Designing a minibinder against a pyridoxamine 5'-phosphate oxidase

How does a small protein hold on to a surface that mixes aromatic and greasy side chains with charged ones? It has to cover the nonpolar patches while giving any charge it buries a partner in place of water. That is the problem posed by our target, a pyridoxamine 5'-phosphate oxidase from Chloroflexota. Every structure and outcome here is computed, and no binding has been measured.

The target sequence is: MPSRRNKIEMTPDELQAFLENGYTLQVASNGPRGAPHLAAMWYSLDETGLIQFTTFTKSQKIVNLQRDPHITCMLEDGKAYSELRGLVVEGQAEVTIGDVDATLAVMARNPEKYGGGGPNAQQSSEDARRIAAKRCVVKVRPDKIYSWDHNKLSGVY

Our starting binder, with 85 residues, is: MIDVESMSPAERARLNAELTVALFRLMQQLQRLRREGGDGEEIARVEQQIREVQQIGVEAEFDEVALGFVDPETYAEALRVLEAS

Predicted starting complex, target first:
């Protein structure tokens, strides 16, 4: 069983490419009664490759993460079972609240893959600062990463 | 033009949410067209629709709409506002 798992794990280069090209990050935080809270987020990578995103400071996920910084993030794609790929990052959330400049900087790193749907690089007006003032930055410091790429099962038959 | 000054706070919030939903959907359509190789005329038409929605956002002082800063969280919030009606 473990050897088959190793055969489908992404290499470091594949993980980097998958993170750079992923679309919707699923973010889990621990709710007040133990039930997990899930949110769909758009994200970017910081200069060291860590997952980061902005979110509303008053959102449930921030309430949860301020109480318990454990965070789990998942990216996945594929439609046919033989094409499924994904990764999970389990780690600690670093939340920065009240830093409008840092929030704007993360908003401006919106990857081109999102097109026009999300934070854009041209955020320099008072309007952009008002948007950023409602948000905070979350960075994910990983403890454990695991992955799968079912395309690596092709030829096993 | 839209007469925003005559709107109640609830009416403005609903309009902002409606524009946010429309803008997000147009942006997703544009991204799909660009990814899948849509023709230039169709892309230009969607881009113009986006600019028209954004202009309403400028006139109404809806910051996210005006700047095109609509992501899944902003979209989800807009849907909640519309449900609360």
């Amino acid at each position: 069983m473990p050897s088959r798992r190793n055969k489908i794990e992404m290499t470091p280069d594949e993980l980097q490419a998958f993170l750079e090209n992923g679309y919707t990050l699923q973010v889990a935080s621990n709710g007040p009664r133990g039930a997990p809270h899930l949110a769909a987020m758009w994200y970017s990578l910081d200069e060291t490759g860590l997952i980061q995103f902005t979110t509303f400071t008053k959102s449930q996920k921030i309430v949860n993460l301020q109480r318990d910084p454990h965070i789990t993030c998942m990216l996945e794609d594929g439609k046919a079972y033989s094409e499924l790929r994904g990764l999970v990052v389990e780690g600690q959330a670093e939340v920065t609240i009240g830093d409008v400049d840092a929030t704007l900087a993360v908003m401006a790193r919106n990857p081109e893959k999102y097109g026009g749907g999300g934070p854009n690089a041209q955020q320099s007006s008072e309007d952009a600062r008002r948007i950023a003032a409602k948000r905070c930055v979350v960075k994910v410091r990983p403890d454990k990463i695991y992955s799968w790429d079912h395309n690596k099962l092709s030829g096993v038959y | 033009m839209i007469d925003v000054e005559s709107m109640s706070p609830a009416e403005r919030a609903r309009l902002n949410a409606e524009l946010t939903v429309a803008l997000f959907r147009l942006m997703q359509q544009l991204q799909r067209l660009r990814r899948e190789g849509g023709d230039g005329e169709e892309i230009a038409r969607v881009e113009q629709q986006i600019r028209e929605v954004q202009q309403i956002g400028v006139e109404a002082e809806f910051d996210e709409v005006a700047l095109g800063f609509v992501d899944p969280e902003t979209y989800a919030e807009a849907l909640r506002v519309l449900e609360a009606s």

Mutations are always in the binder, and each variant is made from and compared with the baseline, the best design so far.

We begin with Gln28 to Lys, Glu64 to Ser and Val70 to Thr, which the calculation strongly disfavors. Gln28 and Val70 only graze the target's Trp42, but Glu64, in the third helix, rests on the target's Ile131 and forms a salt bridge with its Lys134. Serine is too short and lacks the charge to do the same. That may contribute, but the variant has no reliable pose to inspect.

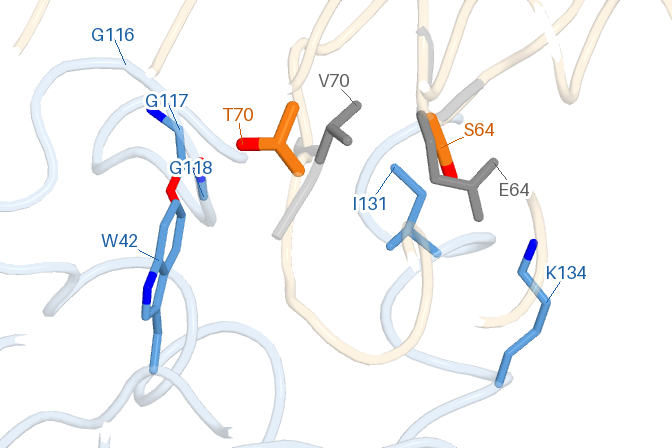
Glu64 to Ser and Val70 to Thr, overlaid on the baseline pose near the target's Trp42, Ile131 and Lys134, with old side chains gray, new ones orange and target residues blue. Dashes in these pictures mark polar contacts in a single prediction; the description keeps to bonds found in a majority of the models.

Val70 to Leu, Asp71 to Tyr and Thr74 to Tyr are together predicted to be harmful. In the baseline, the target's Arg135 forms a salt bridge with Asp71 and a hydrogen bond with Thr74. Two bulky neutral rings may serve that positive charge poorly, though the new arrangement is uncertain.

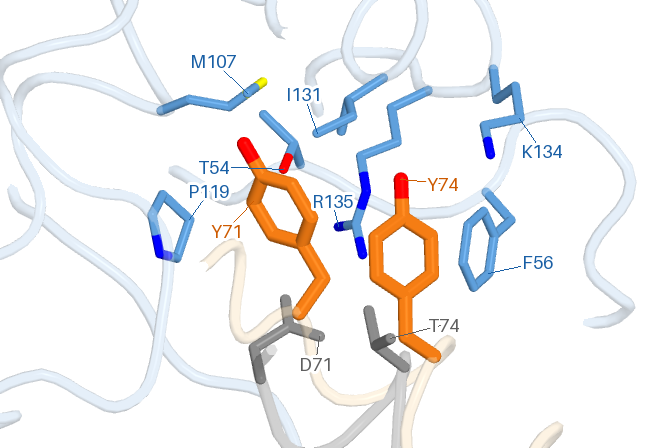
Asp71 to Tyr and Thr74 to Tyr, overlaid on the baseline pose near the target's Phe56 and Arg135.

Next come Phe69 to Trp, Asp71 to Ser and Glu73 to Arg, predicted to be very harmful. Look at what Glu73 does from the fourth helix. It packs against the target's Met41, Thr55 and Phe56, hydrogen-bonds to Thr55 and the Phe56 backbone, and pairs with Lys61 and Arg135. Arginine would bring positive charge to a positive site, just as the Asp71 acid is lost and the ring at 69 grows. No convincing pose emerges.

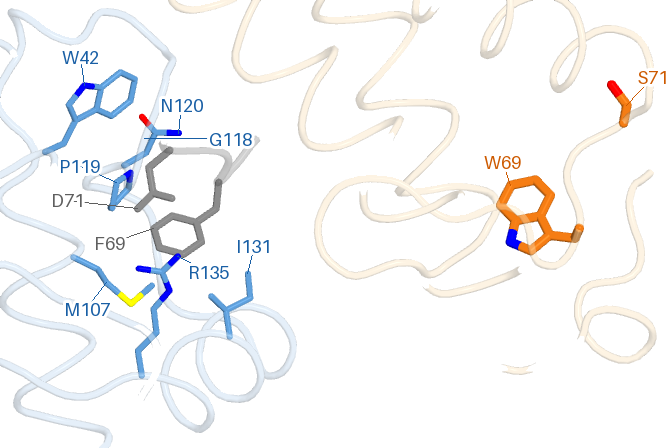
Phe69 to Trp and Asp71 to Ser, overlaid on the baseline pose near the target's Met107, Ile131 and Arg135.

The calculation disfavors Leu67 to Tyr with Phe69 to Ile and Val70 to Ile. Leu67 lies against the target's Asp127, Ala128 and Ile131, and Phe69 reaches from a loop to its Met107, Ile131 and Arg135. The replacements are still largely nonpolar, yet the placement becomes uncertain, so shape may matter on this patch.

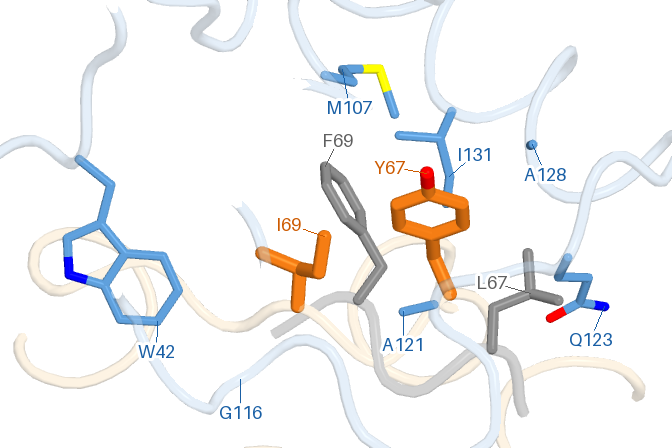
Leu67 to Tyr and Phe69 to Ile, with the target's Met107, Ala128 and Ile131.

Val70 to Thr with Thr74 to Phe is predicted to be harmless, with no real gain. Position 70 still just brushes the target's Trp42, while position 74 trades its hydrogen bond to the target's Arg135 for packing against Phe56. The binder shifts, and Asp63 and Leu67 stop packing on the target's Asp127. Gains and losses seem to cancel, and we keep the baseline.

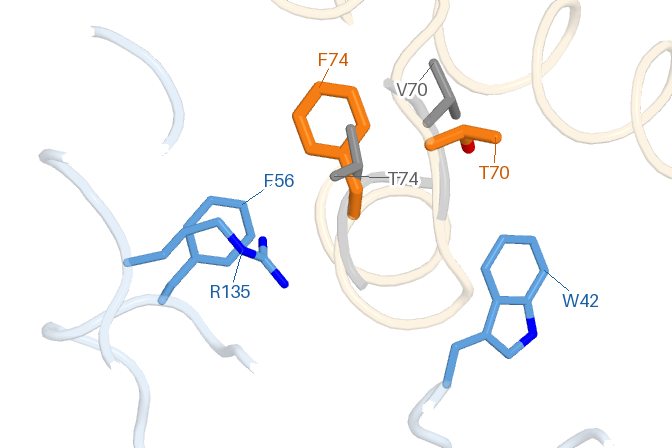
Val70 to Thr and Thr74 to Phe, with the target's Trp42, Phe56 and Arg135.

Glu64 to Asp and Glu73 to Ala are heavily disfavored. The first shortens the acid facing the target's Lys134. The second leaves a methyl group that can make neither the hydrogen bonds nor the salt bridges of Glu73. With no dependable pose, that loss is a likely but unproven cause.

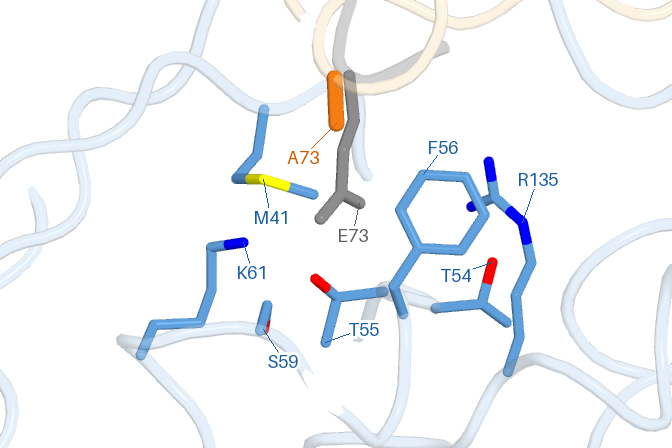
Glu73 to Ala, overlaid on the baseline pose near the target's Thr55, Phe56, Lys61 and Arg135.

Now take Arg35 to Ile, Asp63 to Tyr and Glu73 to Tyr, a combination predicted to be severely harmful. Arg35 hardly reaches the target's Tyr23, and Asp63 pairs with its Arg130. Tyrosine at 73 can hydrogen-bond, but it is bulky and offers no negative charge to the target's Lys61 and Arg135, which may be why no clear pose is found.

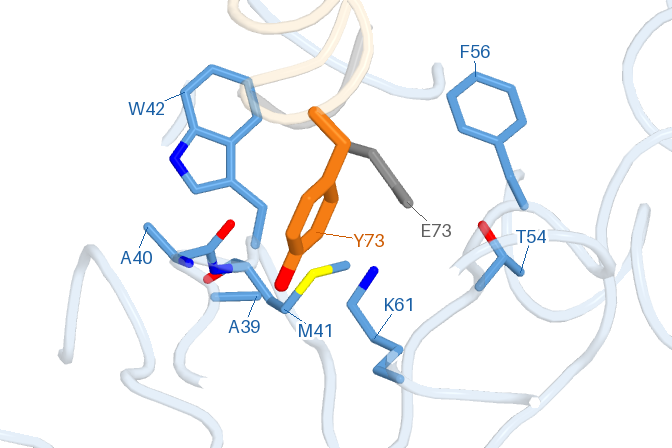
Glu73 to Tyr, overlaid on the baseline pose near the target's Met41, Phe56 and Lys61.

Leu67 to Met, Pro72 to Gly and Glu73 to Tyr are also strongly disfavored, and leave the pose unresolved. Methionine keeps position 67 greasy, but glycine removes the ring that rests on the target's Trp42 and may loosen the start of the fourth helix. The missing acid at 73 is again a suspect.

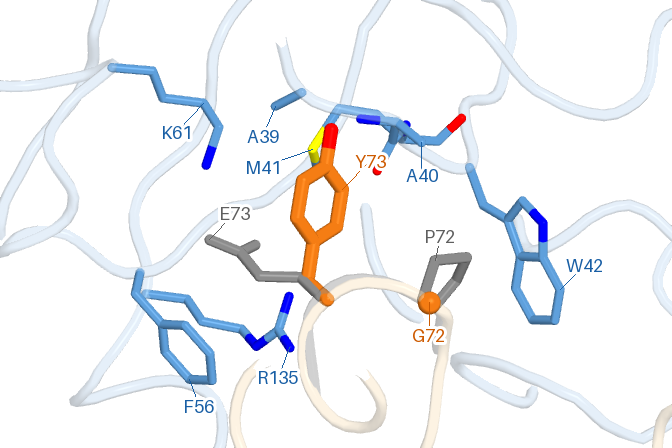
Glu73 to Tyr and Pro72 to Gly, overlaid on the baseline pose near the target's Trp42, Lys61 and Arg135.

For Phe24 to Met, Arg35 to Gln and Val70 to Pro, the prediction is very harmful. Phe24, in the first helix, packs against the target's Trp42, whereas the other two make only glancing contact. Losing the aromatic ring could matter, as could proline's constraint on the loop, and without a trustworthy pose we cannot separate them.

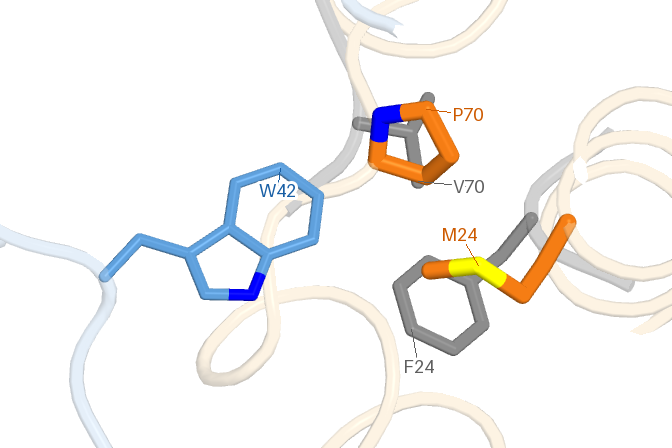
Phe24 to Met and Val70 to Pro, with the target's Trp42.

Glu64 to Asp with Thr74 to Asp is predicted to be harmful. You might expect acids to suit the target's Lys134 and Arg135, but the placement is uncertain. Perhaps Asp64 falls short, or Asp74 crowds the negative charges already at 71 and 73.

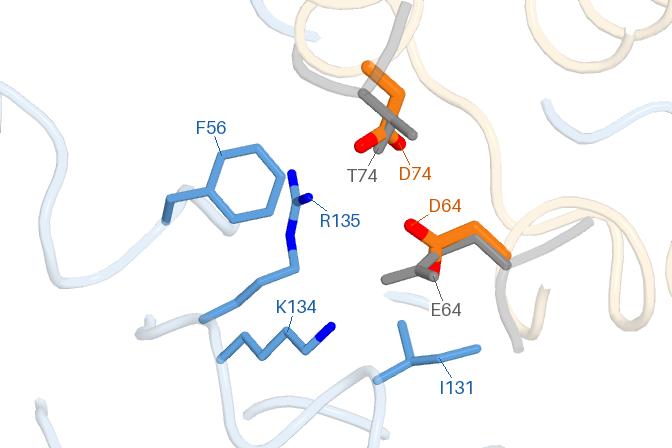
Glu64 to Asp and Thr74 to Asp, with the target's Lys134 and Arg135.

Asp63 to Pro, on its own, is favored by the calculation. The aspartate pairs with the target's Arg130 but also sits near its like-charged Asp127. In a shifted pose, proline packs against both of these and Ile131. Relief of the repulsion plausibly outweighs the lost salt bridge, and proline generally suits the start of a helix. This becomes the baseline.

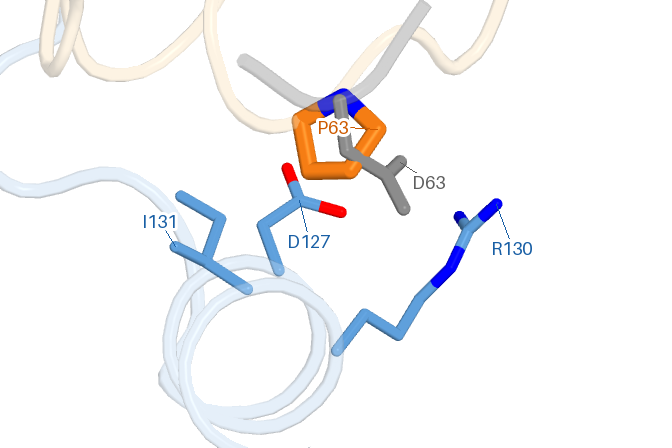
Asp63 to Pro, with the target's Asp127, Arg130 and Ile131.

Pro9 to Glu and Leu79 to Gln are predicted to be helpful. Neither position touches the target consistently, before or after. Pro72 picks up a contact with the target's Ala40, but any effect is indirect, and the contacts do not really explain it. We carry both forward.

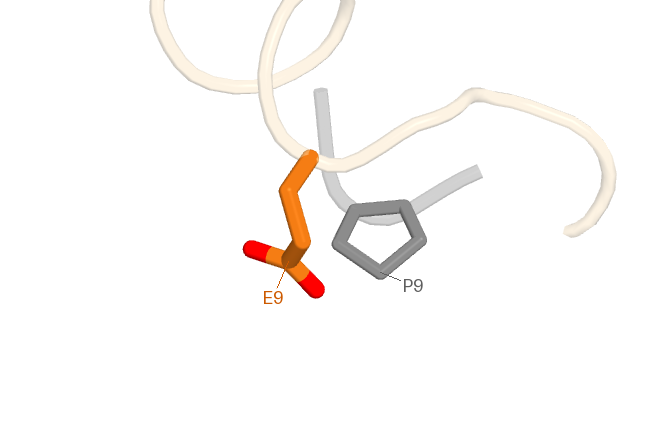
Pro9 to Glu, with no target residue close enough to draw.

Thr74 to Asn alone is disfavored. Position 74 gives up its hydrogen bond to the target's Arg135 and leans on Phe56 instead. Pro72 loses the target's Ala40, while Phe24 regains a contact with Trp42 that had lapsed. A polar amide may make poor use of an aromatic neighbor.

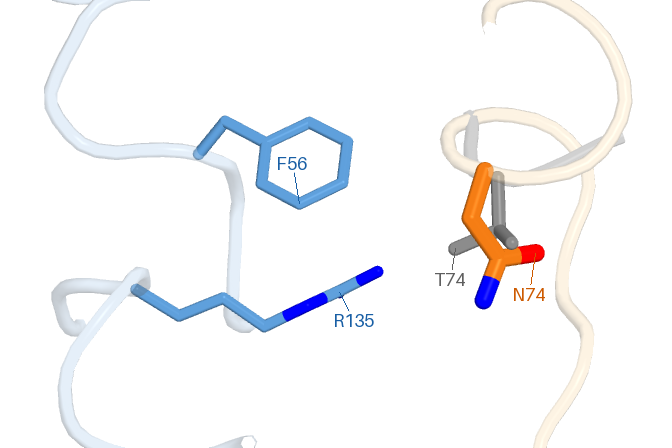
Thr74 to Asn, with the target's Phe56 and Arg135.

Met27 to Leu, Arg51 to Ala and Ile56 to Gln are predicted to be harmful. None of the three has a steady target contact in this baseline. Leu27 now meets the target's Gly115, Ala51 grazes its Asn120, and Phe24 returns to its Trp42. These added contacts do not account for the decline.

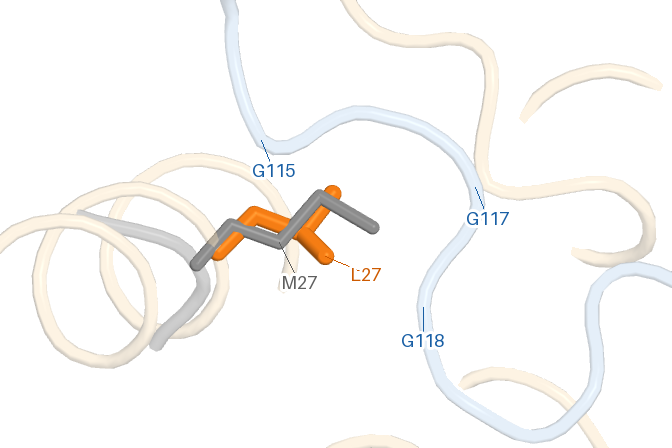
Met27 to Leu, with the target's Gly115, Gly117 and Gly118.

The calculation strongly disfavors Glu64 to Gln, Phe69 to His and Pro72 to Val. Glutamine cancels the charge facing the target's Lys134, histidine brings polarity to its greasy Met107 and Ile131, and valine replaces the ring against its Ala40 and Trp42. Any of these could explain the lack of a reliable pose.

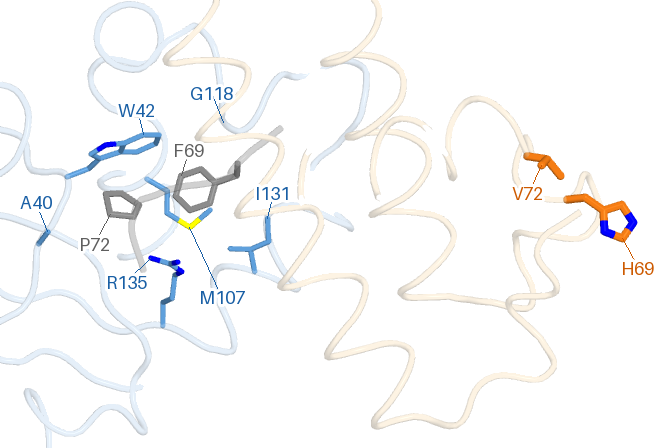
Phe69 to His and Pro72 to Val, overlaid on the baseline pose near the target's Trp42, Met107 and Ile131.

Met27 to Leu and Ile56 to Gln return, now with Gln29 to Glu, and the set is predicted to be helpful. Positions 29 and 56 make no steady contact, but Leu27 reaches the target's Trp42 as well as Gly115. Phe24 joins it on Trp42, and Gln31 packs against the target's Tyr23 and hydrogen-bonds to its Tyr114 backbone. This closer fit of the first helix apparently offsets what is lost: Pro63's contact with the target's Arg130, Glu64's salt bridge to Lys134 and Thr74's hydrogen bond to Arg135. Keeping Arg51, adding Glu29, or both, separates this from the earlier Leu27 variant. It becomes the baseline.

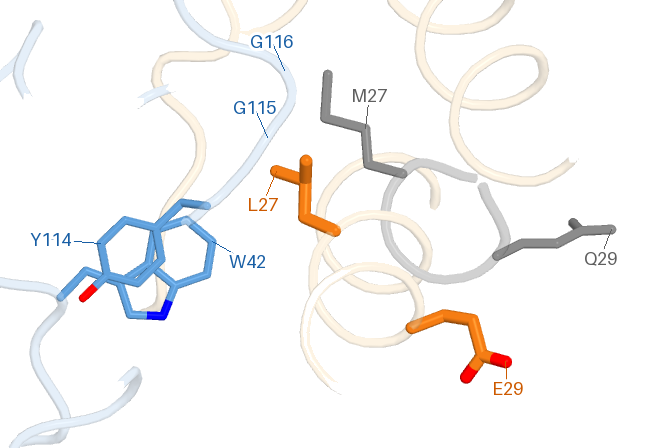
Met27 to Leu and Gln29 to Glu, with the target's Trp42, Tyr114 and Gly115.

Ala13 to Glu, Phe62 to Val and Thr74 to Asn are favored together. Positions 13 and 62 have no lasting target contact. In this baseline Thr74 leans on the target's Phe56, and asparagine restores the hydrogen bond to Arg135, although Pro72 loses Ala40. That reverses the earlier swap at 74, suggesting that asparagine's value depends on its surroundings, though it cannot take sole credit. All three are kept.

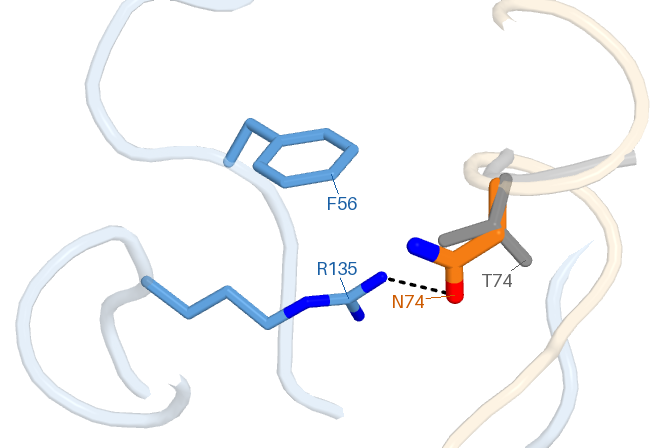
Thr74 to Asn, with the target's Phe56 and Arg135.

Phe24 to Glu, Pro63 to His and Glu73 to Pro are predicted to be very harmful. They replace the aromatic partner of the target's Trp42 with a charge, enlarge the residue against its Asp127 and Ile131, and remove the acid paired with its Lys61 and Arg135. Each is a plausible cost, and no credible pose survives.

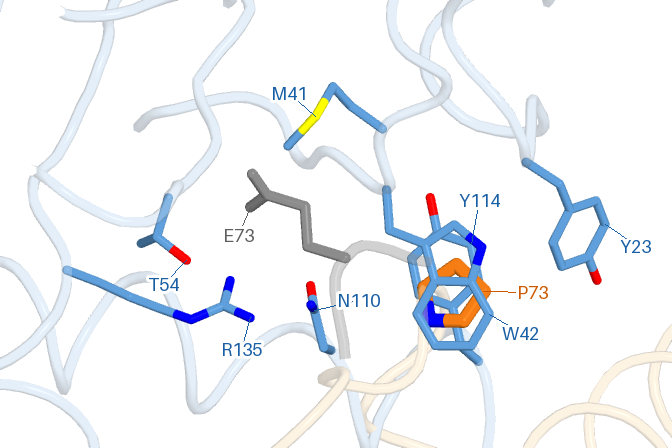
Glu73 to Pro, overlaid on the baseline pose near the target's Met41, Thr54 and Arg135.

The best design is therefore the baseline that gained Glu13, Val62 and Asn74, on top of Glu9, Leu27, Glu29, Gln56, Pro63 and Gln79. The calculation favors it greatly over the start, and its predicted interface is confident.

Its sequence is: MIDVESMSEAERERLNAELTVALFRLLQELQRLRREGGDGEEIARVEQQIREVQQQGVEAEVPEVALGFVDPENYAEAQRVLEAS

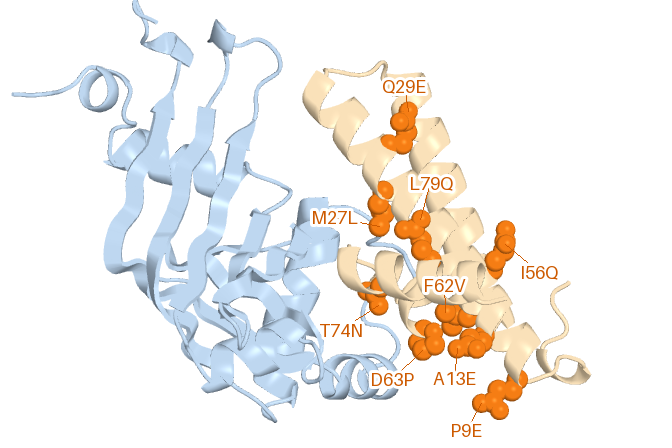
The final complex, with the target pale blue, the binder pale orange and side chains that differ from the start as orange spheres.

So what does this target want? The predictions favor acids at its basic site: Glu73 reaching the target's Lys61, Arg135, Thr55 and Phe56 backbone, with Asp71 also pairing with Arg135. Every variant that replaces Glu73 is strongly disfavored, although none changes it alone. Position 74 is more adaptable, and among neutral residues the better designs tend to hydrogen-bond to Arg135.

Around that site, the predictions favor well-fitted nonpolar side chains. Phe24, Leu27 and Pro72 cover the target's Trp42, while Pro63, Leu67 and Phe69 cover the helical patch around its Met107, Ala128 and Ile131, with Glu64 lying alongside. At the edge, Gln31 and Gln54 offer amides to the backbone of the target's Tyr114 and Gly116, and Glu36 pairs with its Lys79.

The predictions argue against removing the acids at 71 and 73, placing negative charge beside the target's Asp127, or swapping out the aromatic rings at 24 and 69. Of these, only the change beside Asp127 is tested on its own, so treat the others as inferences from combined mutations.